# Side-chain changes at a nanobody interface with ribosome hibernation promoting factor

Target, ribosome hibernation promoting factor from an Opitutae bacterium (possibly a single domain): MKNNLIISGLHLDLTVPLKKLVHDKMEKIFKHQEKIIRARIELDHDARSSSHQNEFTAKGHLELKGATITISSSSENMYKSIDDLIEKLDRGLRRRARLRRVKRKQHSLQDLPTAA

Starting design, a 121-residue nanobody (VHH): QVQLQESGGGLVQPGGSLRLSCAASGRDFSTDSMSWFRQAPGKEREFVAVAYGSSGSTFYADSVQGRFTVSRDDAKNTVYLQMNSLKPEDTAVYYCAITDYGSSGGPPDYWGQGTQVTVSA

The predicted pose of the binder on its target:
């Protein structure tokens, strides 16, 4: 069974090493218990801003059941932007898991019959 | 300790097929990436294919896409490389490699010793 990961590039060549790096890094994301229906990673290099902190952008879209996580990260280095994106996606999925546990606990308590 | 043992290399004619195997031992590798690299004489070692553990995805270098198939049998801790439609350009030493998911994006953590594949008339 294969996860649906789509990688696209804007203003840069998606070399085999770069595509592989994204695939490698996304293993941490796909390890989460929550099913990811589709993941889209968009990489952008704005060469005109080489003196700016936003030269390289990595944007991630995770399609989940009933929700979407969209996160963007920019820096002076594409590898750094990808790493930061992965960390933020990981945190977002962990936060969702915690919130879903809280909701299930509260819903379960609300649904329990009161002792008669 | 982790050990990797490759097999299946040999001499084959252009258009032929070979199947490489790499047996891993020492722990559970089900969440690890199992990959193949190759190195031709006078060239740098290059990525060939990977079977990812967590996603279950595969990924291939452009030069082998459509001709090579990587697969894994986690019960045997073994990764395979089926090589079809072999060309002289595929001549190289083929290496099995394993990367822990926590080491993703870096160099593999473990390497096999290599097996020679020679494609010539």
């Amino acid at each position: 069974m294969k996860n649906n990961l789509i990688i696209s590039g804007l203003h840069l060549d998606l070399t085999v090493p770069l595509k592989k790096l994204v695939h490698d890094k996304m293993e941490k994301i796909f390890k989460h218990q929550e099913k990811i229906i589709r993941a889209r990673i968009e990489l952008d290099h704005d060469a005109r801003s080489s003196s700016h902190q936003n030269e390289f952008t990595a944007k991630g879209h995770l399609e989940l059941k009933g929700a979407t996580i969209t996160i963007s990260s920019s820096s002076e280095n594409m590898y750094k932007s990808i790493d930061d994106l992965i960390e933020k996606l990981d945190r977002g999925l962990r936060r969702r898991a915690r919130l879903r546990r809280v909701k299930r606990k509260q819903h379960s308590l609300q649904d329990l019959p009161t002792a008669a | 300790q982790v050990q990797l043992q490759e097999s299946g290399g040999g001499l084959v004619q252009p258009g032929g097929s070979l199947r490489l195997s790499c047996a891993a031992s020492g722990r559970d590798f089900s969440t690890d990436s199992m990959s193949w690299f190759r190195q031709a004489p006078g060239k740098e070692r290059e990525f060939v294919a990977v079977a990812y553990g967590s996603s279950g995805s595969t990924f291939y270098a452009d030069s082998v896409q459509g001709r090579f198939t990587v697969s894994r049998d986690d019960a045997k801790n073994t990764v395979y490389l089926q090589m079809n439609s072999l060309k002289p350009e595929d001549t190289a030493v083929y290496y099995c490699a394993i990367t822990d998911y926590g080491s993703s994006g870096g160099p593999p953590d473990y390497w096999g010793q290599g097996t020679q594949v020679t494609v010539s008339a």

The site was a helical face of the target running from V16 to K31. It offered the basic side chains K19, K20, K28 and K31, the acidic D24 and E27, and the rings of H23 and F30. The starting binder met it mainly through CDR2, which also reached the target's N3, with further contacts from CDR3 and the framework residues F47 and D62. Residues are numbered sequentially along each chain, without an antibody numbering scheme.

All structures and changes in binding were computed, and none was checked by measurement. Each step mutated the working design, meaning the best binder found up to that point, and was compared with it.

## CDR2 along the helical face

The first step was F59N, in CDR2. The binder's phenylalanine had lain against K19, K20 and H23 of the target. When F59N was introduced, predicted binding was greatly weakened, and the mutation was dropped. The variant could not be placed reliably on the target. Lysines are charged only at their tips, and their hydrocarbon stems, together with a histidine ring, probably suited a broad aromatic side chain much better than a short amide.

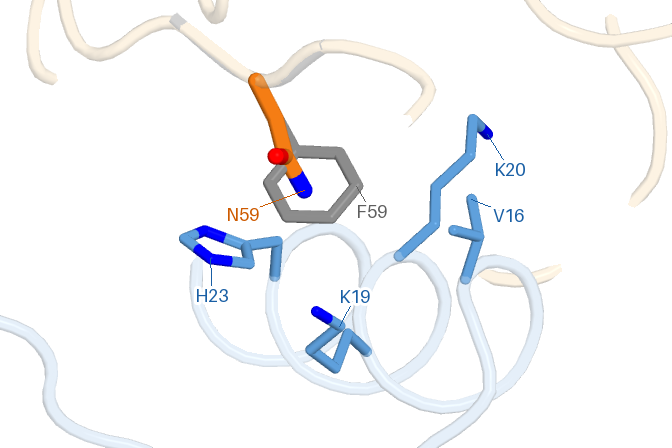
F59N, laid onto the earlier pose, with the old side chain in gray, the new one in orange and the target's V16, K19, K20 and H23 in blue. Here and below, any dashes link polar atoms that lie close in one sampled model; the description keeps to bonds found in a majority of the models.

G53Y replaced a CDR2 glycine that only grazed the target's E27. It was flagged as a possible loss of affinity and was not kept. The backbone of Y53 formed a hydrogen bond to E27, and the binder's S54 settled against the same glutamate, but S104 in CDR3 lost its contact with the target's D24. The large ring may have been hard to accommodate without disturbing the neighboring loops.

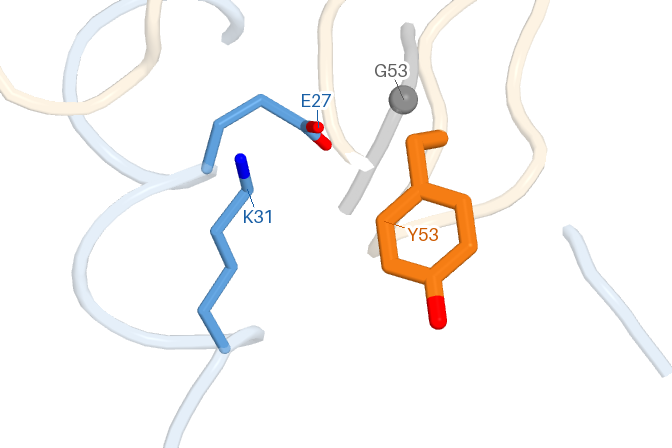
G53Y beside the target's E27 and K31.

S57N altered a CDR2 serine that made only glancing contact with the target's K2 and N3. The change was predicted to help binding, and the variant became the working design. N57 rested against the target's N3 and hydrogen-bonded to the backbone of N4. Asparagine reaches further than serine, which plausibly brought a polar group within range of the target's N-terminal segment.

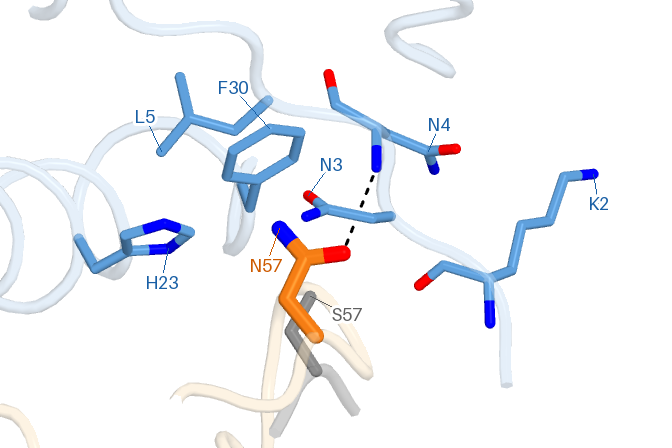
S57N with the target's K2, N3, N4, L5, H23 and F30.

S54L+N57S combined a new mutation with a reversal of the previous one. The binder's S54 had contacted the target's F30 and K31 and bonded to E27 through its backbone, while N57 held the contacts just described. With the pair introduced, modelled binding was weakened, so the working design stood. L54 kept the backbone bond and lay against E27 and K31, whereas S57 merely brushed the target's K2, N3 and H23. Giving up the asparagine was a likely cost, although this step did not separate the two mutations.

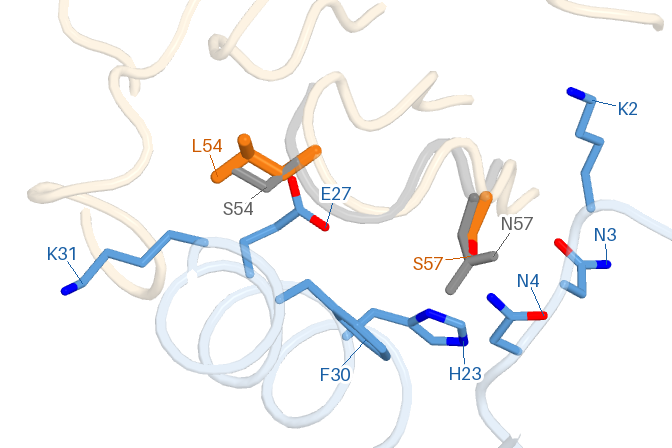
S54L+N57S with the target's K2, N3, N4, H23, E27, F30 and K31.

## The surface from H23 to K31

Y52H changed a CDR2 tyrosine that lay across the target's H23, D24 and E27 and hydrogen-bonded to D24. The prediction flagged a large loss of affinity, and the tyrosine was retained. H52 still bonded to D24 and touched D24 and E27, but no longer covered H23, and the binder's N57 lost its hold on the target's N3 and N4. A bond to D24 was apparently not enough when the ring was smaller.

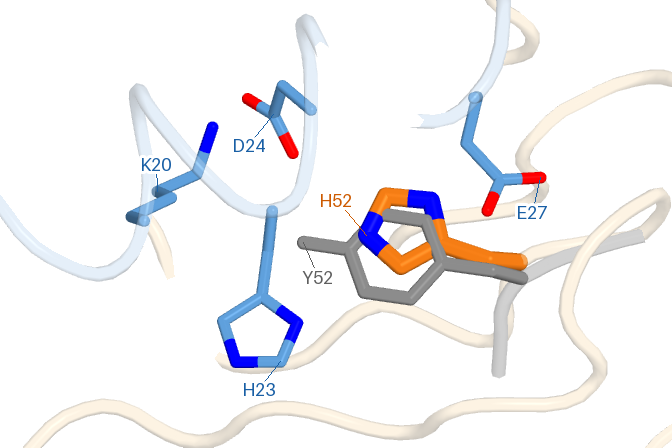
Y52H against the target's K20, H23, D24 and E27.

S55H+Y101Q altered CDR2 and CDR3 together. The binder's S55 had bonded to the target's E27 through both backbone and side chain and had touched F30, while Y101 leaned on the target's K31. The combined change hurt computed binding and was discarded. H55 stayed against F30 and bonded to its backbone, but both bonds to E27 disappeared, and Q101 scarcely reached K31. Either loss could have contributed.

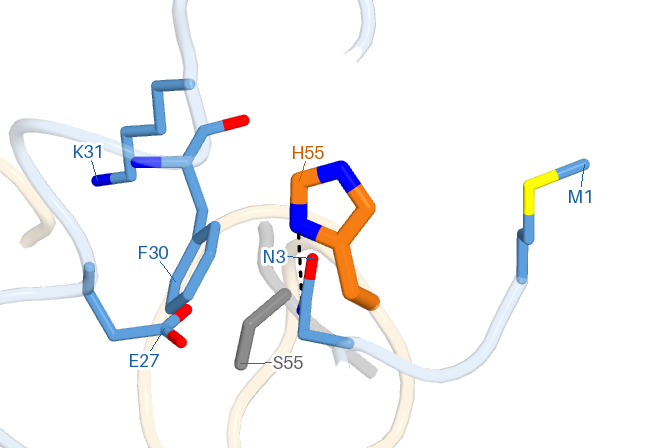
The S55H mutation of this pair, with the target's M1, N3, E27, F30 and K31.

Y52K returned to the tyrosine spanning the target's H23, D24 and E27. When lysine was introduced there, predicted binding fell sharply, and the variant was set aside. No dependable binding mode emerged. A positive charge might seem a natural partner for two carboxylates, but a flexible chain probably could not replace the flat, rigid surface of the ring.

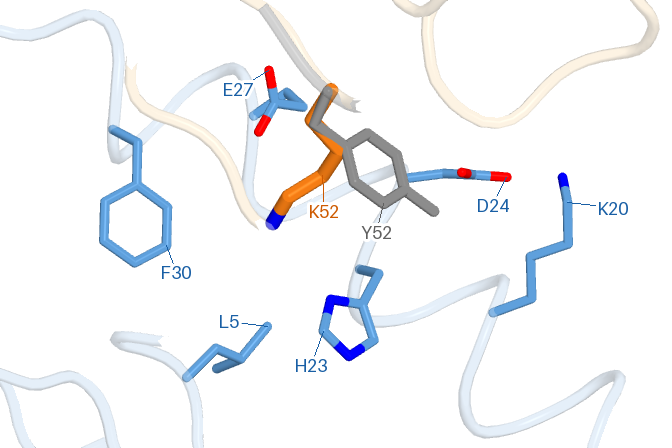
Y52K, laid onto the earlier pose, with the target's L5, K20, H23, D24, E27 and F30.

T31S+Y52I shortened a CDR1 threonine that lightly touched the target's E27 and K31, and again replaced the tyrosine bonded to D24. The pair was flagged for a large predicted loss of affinity and was not carried forward. Its position on the target was uncertain. Isoleucine has neither a ring nor a hydrogen-bonding side chain, and the earlier results at position 52 made it the likelier cause, though T31S was not tested alone.

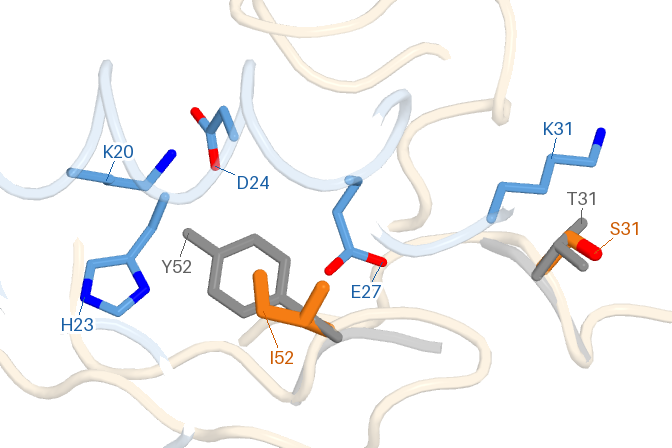
T31S+Y52I, laid onto the earlier pose, with the target's K20, H23, D24, E27 and K31.

Y101W enlarged the CDR3 aromatic residue resting on the target's K31. The change was predicted to be neutral for binding, and the working design kept its tyrosine. W101 extended over both K28 and K31 of the target, while the binder's N57 lost its contacts with the target's N3 and N4. The wider coverage of lysine stems may have been offset by that loss.

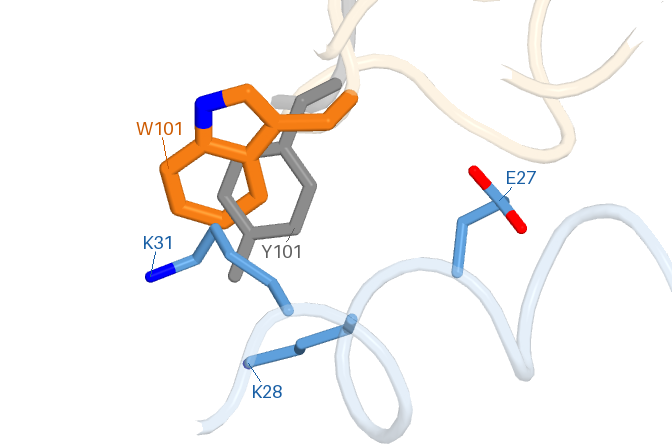
Y101W beside the target's E27, K28 and K31.

S55R replaced, this time on its own, the serine that bonded twice to the target's E27 and touched F30. With the arginine in place, modelled binding was weakened, and the mutation was rejected. Like histidine before it, R55 contacted F30 and bonded to its backbone while giving up E27. The binder's S54 exchanged its backbone bond to E27 for a side-chain bond and left F30, and N57 lost its bond to the backbone of the target's N4. The binder's D62 gained a salt bridge with the target's K19. The pattern suggested that a small hydroxyl residue fitted beside E27 in a way that larger side chains could not.

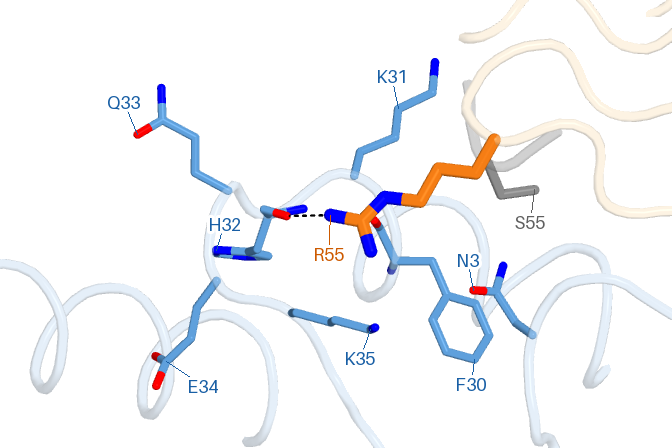
S55R, with the old binder laid onto the new pose, near the target's N3 and residues F30 to K35.

Y52N put a small amide in place of the tyrosine over the target's H23, D24 and E27. The prediction pointed to a severe loss of affinity, leaving the working design unchanged. The variant had no well-defined placement. Asparagine can donate a hydrogen bond, but it presumably lacked the reach and area to do so while also covering this part of the helix.

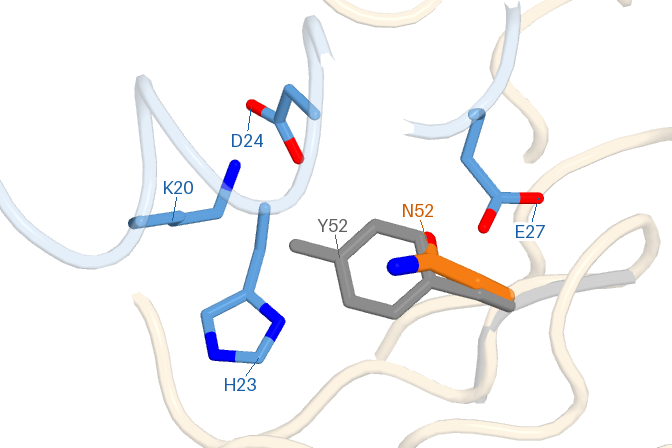
Y52N, laid onto the earlier pose, with the target's K20, H23, D24 and E27.

## CDR2 between the helix and the N-terminal segment

G53A added a methyl group to a glycine whose backbone, in the working design, now bonded to the target's E27. The change helped predicted binding and was carried forward alongside S57N. A53 kept that bond, and the binder's N57 gained a hydrogen bond to the target's N4. Alanine restricts backbone motion more than glycine, so it may have steadied the loop without the bulk that tyrosine had brought to this position.

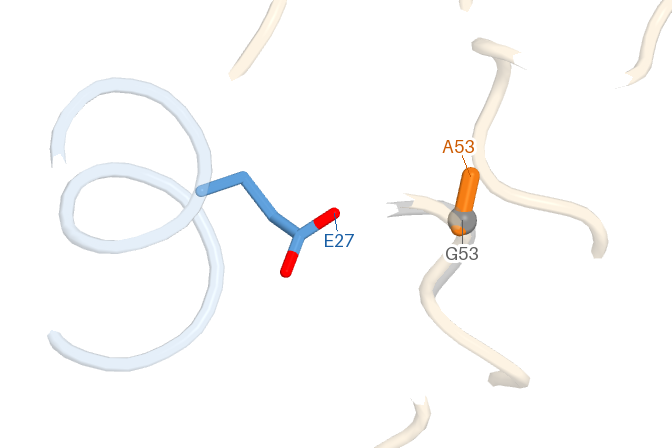
G53A next to the target's E27.

F59Q replaced the phenylalanine that by this stage contacted the target's V16 as well as K19, K20 and H23. When it was introduced, computed binding was much weaker, and the phenylalanine stayed. As with asparagine, no trustworthy arrangement of the complex was found. The extra methylene of glutamine did not restore binding in the model, supporting the inference that this patch needed a broad nonpolar surface.

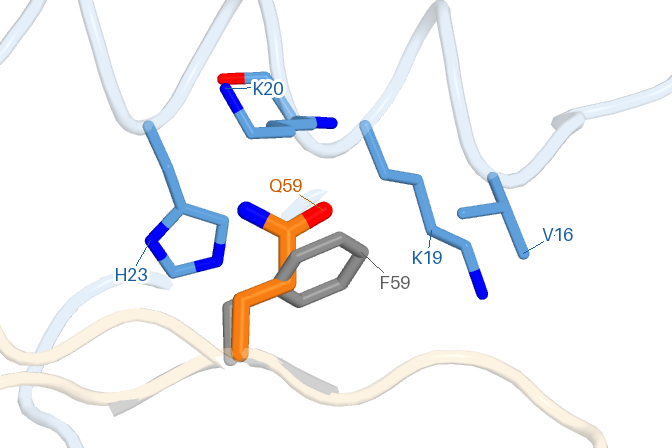
F59Q, laid onto the earlier pose, with the target's V16, K19, K20 and H23.

G56H+D109A changed a CDR2 glycine and a CDR3 aspartate, neither of which had a consistent contact with the target. The pair was flagged as a possible gain in affinity, and both mutations entered the working design. The binder shifted on the target, with H56 lying against the target's K2 and A109 still making no stable contact. The binder's S33 gained a bond to the target's E27, the backbone of S55 bonded to N4, and N57 came to rest on H23. In exchange, N57 lost its contact with the target's N3 and its bond to the N4 backbone, and the binder's T58 lost a backbone bond to N3. The benefit may have come from this rearrangement as a whole, and could not be assigned to either mutation.

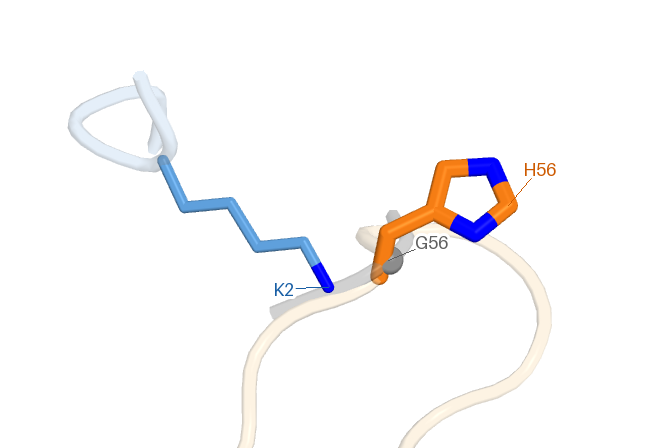
The G56H mutation of this pair, beside the target's K2.

S54L was then tested alone, at the serine that touched the target's F30 and K31 and bonded to E27 through its backbone. The change was neutral for predicted binding and was not adopted. L54 preserved those interactions and added contact with E27. The binder's S55 and H56 formed backbone-to-backbone bonds with the target's N4 and N3, respectively, and H56 reached M1. However, the bonds from the binder's S33 to E27 and from N57 to N4 were lost, so gains and losses seemed to cancel. This also suggested that N57S had caused the earlier paired loss, although the background now differed.

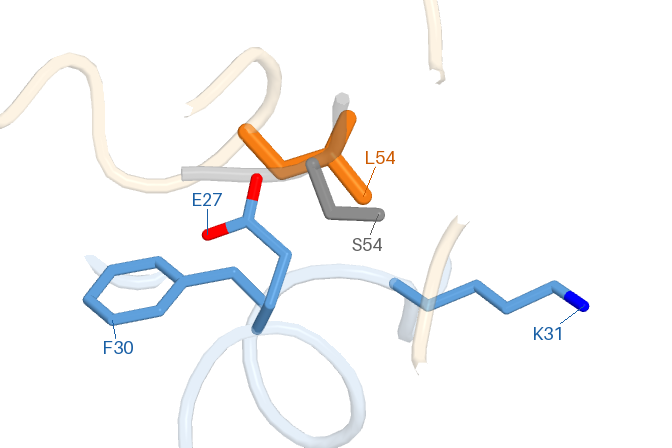
S54L with the target's E27, F30 and K31.

H56R replaced the histidine lying against the target's K2. When it was introduced, modelled binding was essentially unchanged, and the histidine remained. R56 had no persistent contact with the target. The K2 contact therefore appeared dispensable and was unlikely, by itself, to explain the gain from G56H+D109A.

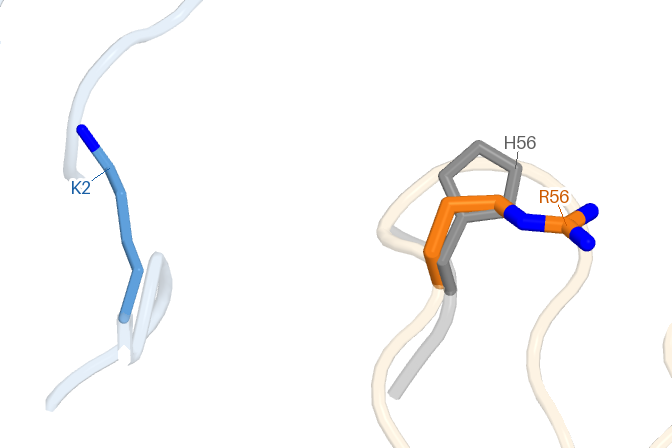
H56R near the target's K2.

## CDR3 and CDR1 around the charged residues

G102R placed a long, basic side chain at a CDR3 glycine that skimmed the target's E27, K28 and K31. It was flagged as a possible loss of affinity and was not retained. R102 found no lasting partner. The binder's Y101 gained contact with K31, but S33 lost its bond to E27, and S55 and N57 lost theirs to the target's N4. Added bulk, repulsion from the two lysines or the loss of glycine's flexibility could each have unsettled the interface.

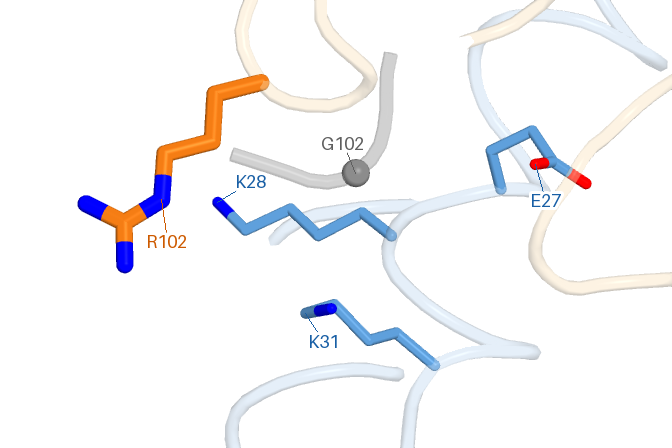
G102R with the target's E27, K28 and K31.

Y52F+D100H removed the tyrosine hydroxyl that bonded to the target's D24, along with a CDR3 carboxylate that formed a salt bridge with the target's K31. The change badly hurt predicted binding and was discarded. F52 still covered H23, D24 and E27 but could not bond to D24, and H100 made no sustained contact. The binder's S33, S55 and H56 also lost their interactions with the target's E27, N4 and K2, respectively. Keeping the ring was thus insufficient in this variant, but the costs of the hydroxyl and the salt bridge could not be separated.

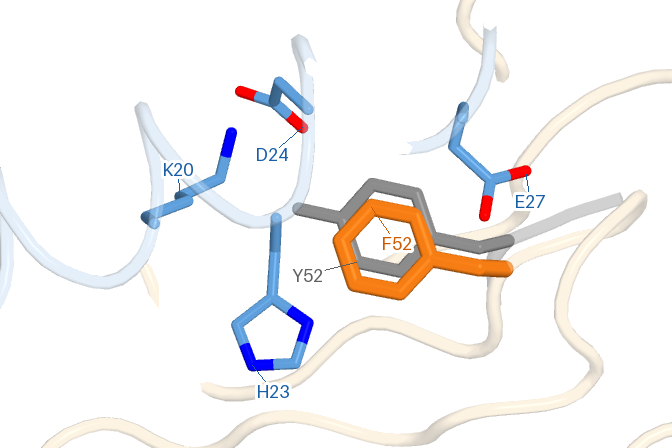
The Y52F mutation of this pair, against the target's K20, H23, D24 and E27.

S33G removed the CDR1 side chain that hydrogen-bonded to the target's E27. When glycine was introduced, computed binding was weakened, so the serine was kept. G33 had no regular contact with the target. Loss of the hydroxyl's bond to the carboxylate was the simplest explanation, although greater backbone freedom may also have contributed.

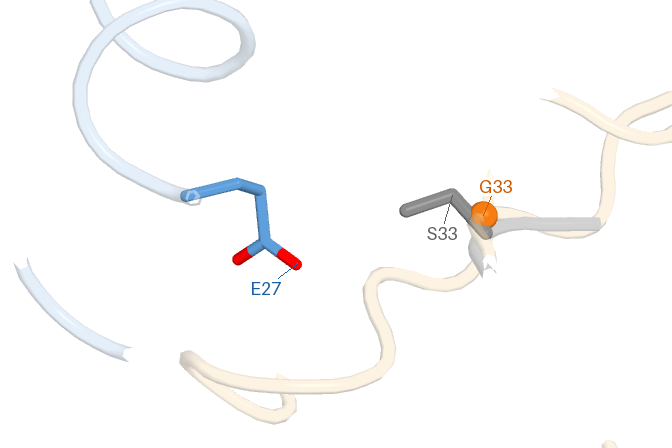
S33G near the target's E27.

## The resulting complex

The best design overall carried G53A+G56H+S57N+D109A. It was predicted to bind far better than the starting nanobody, and its interface was modelled with confidence.

Final sequence: QVQLQESGGGLVQPGGSLRLSCAASGRDFSTDSMSWFRQAPGKEREFVAVAYASSHNTFYADSVQGRFTVSRDDAKNTVYLQMNSLKPEDTAVYYCAITDYGSSGGPPAYWGQGTQVTVSA

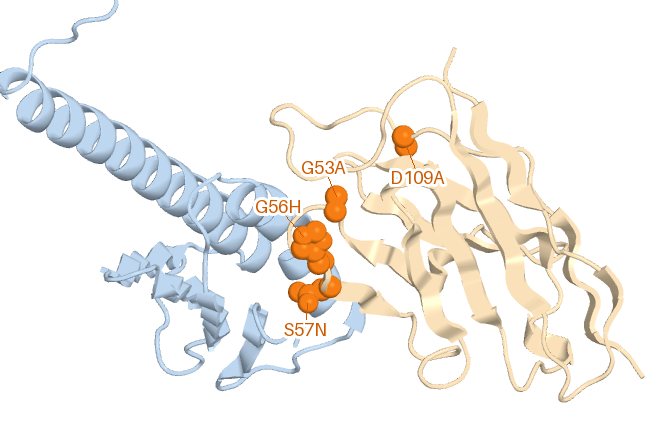
The whole final complex, with the target in pale blue, the binder in pale orange and the side chains that differ from the start as orange spheres.

## What the target wants from a binder

The predictions favored two aromatic anchors on the helical face. The binder's F59 covered the target's V16, K19, K20 and H23, with the framework residues F47 and D62 alongside on K20 and V16. The binder's Y52 lay over H23, D24 and E27 and bonded to D24, apparently supplying both a broad ring and a well-placed donor. Every variant that altered either anchor suffered a large predicted loss.

Around the target's E27, the predictions favored small residues offering hydrogen bonds: the hydroxyls of the binder's S33 and S55, and the backbone of positions 53 to 55. Alanine was preferred to glycine at 53, and tyrosine did worse than glycine. At 57, asparagine was preferred to serine and bonded to the target's N4. In CDR3, the binder's D100 paired with the target's K31, although its contribution was never isolated.

Other positions were more permissive, accepting leucine at 54, arginine at 56 and tryptophan at 101 without predicted gain. H56 and A109 were supported only as a pair. The predictions argued against amides at 59, replacement of Y52, bulk at 53 or 55, removal of the S33 side chain, and arginine at 102 beside the target's lysines.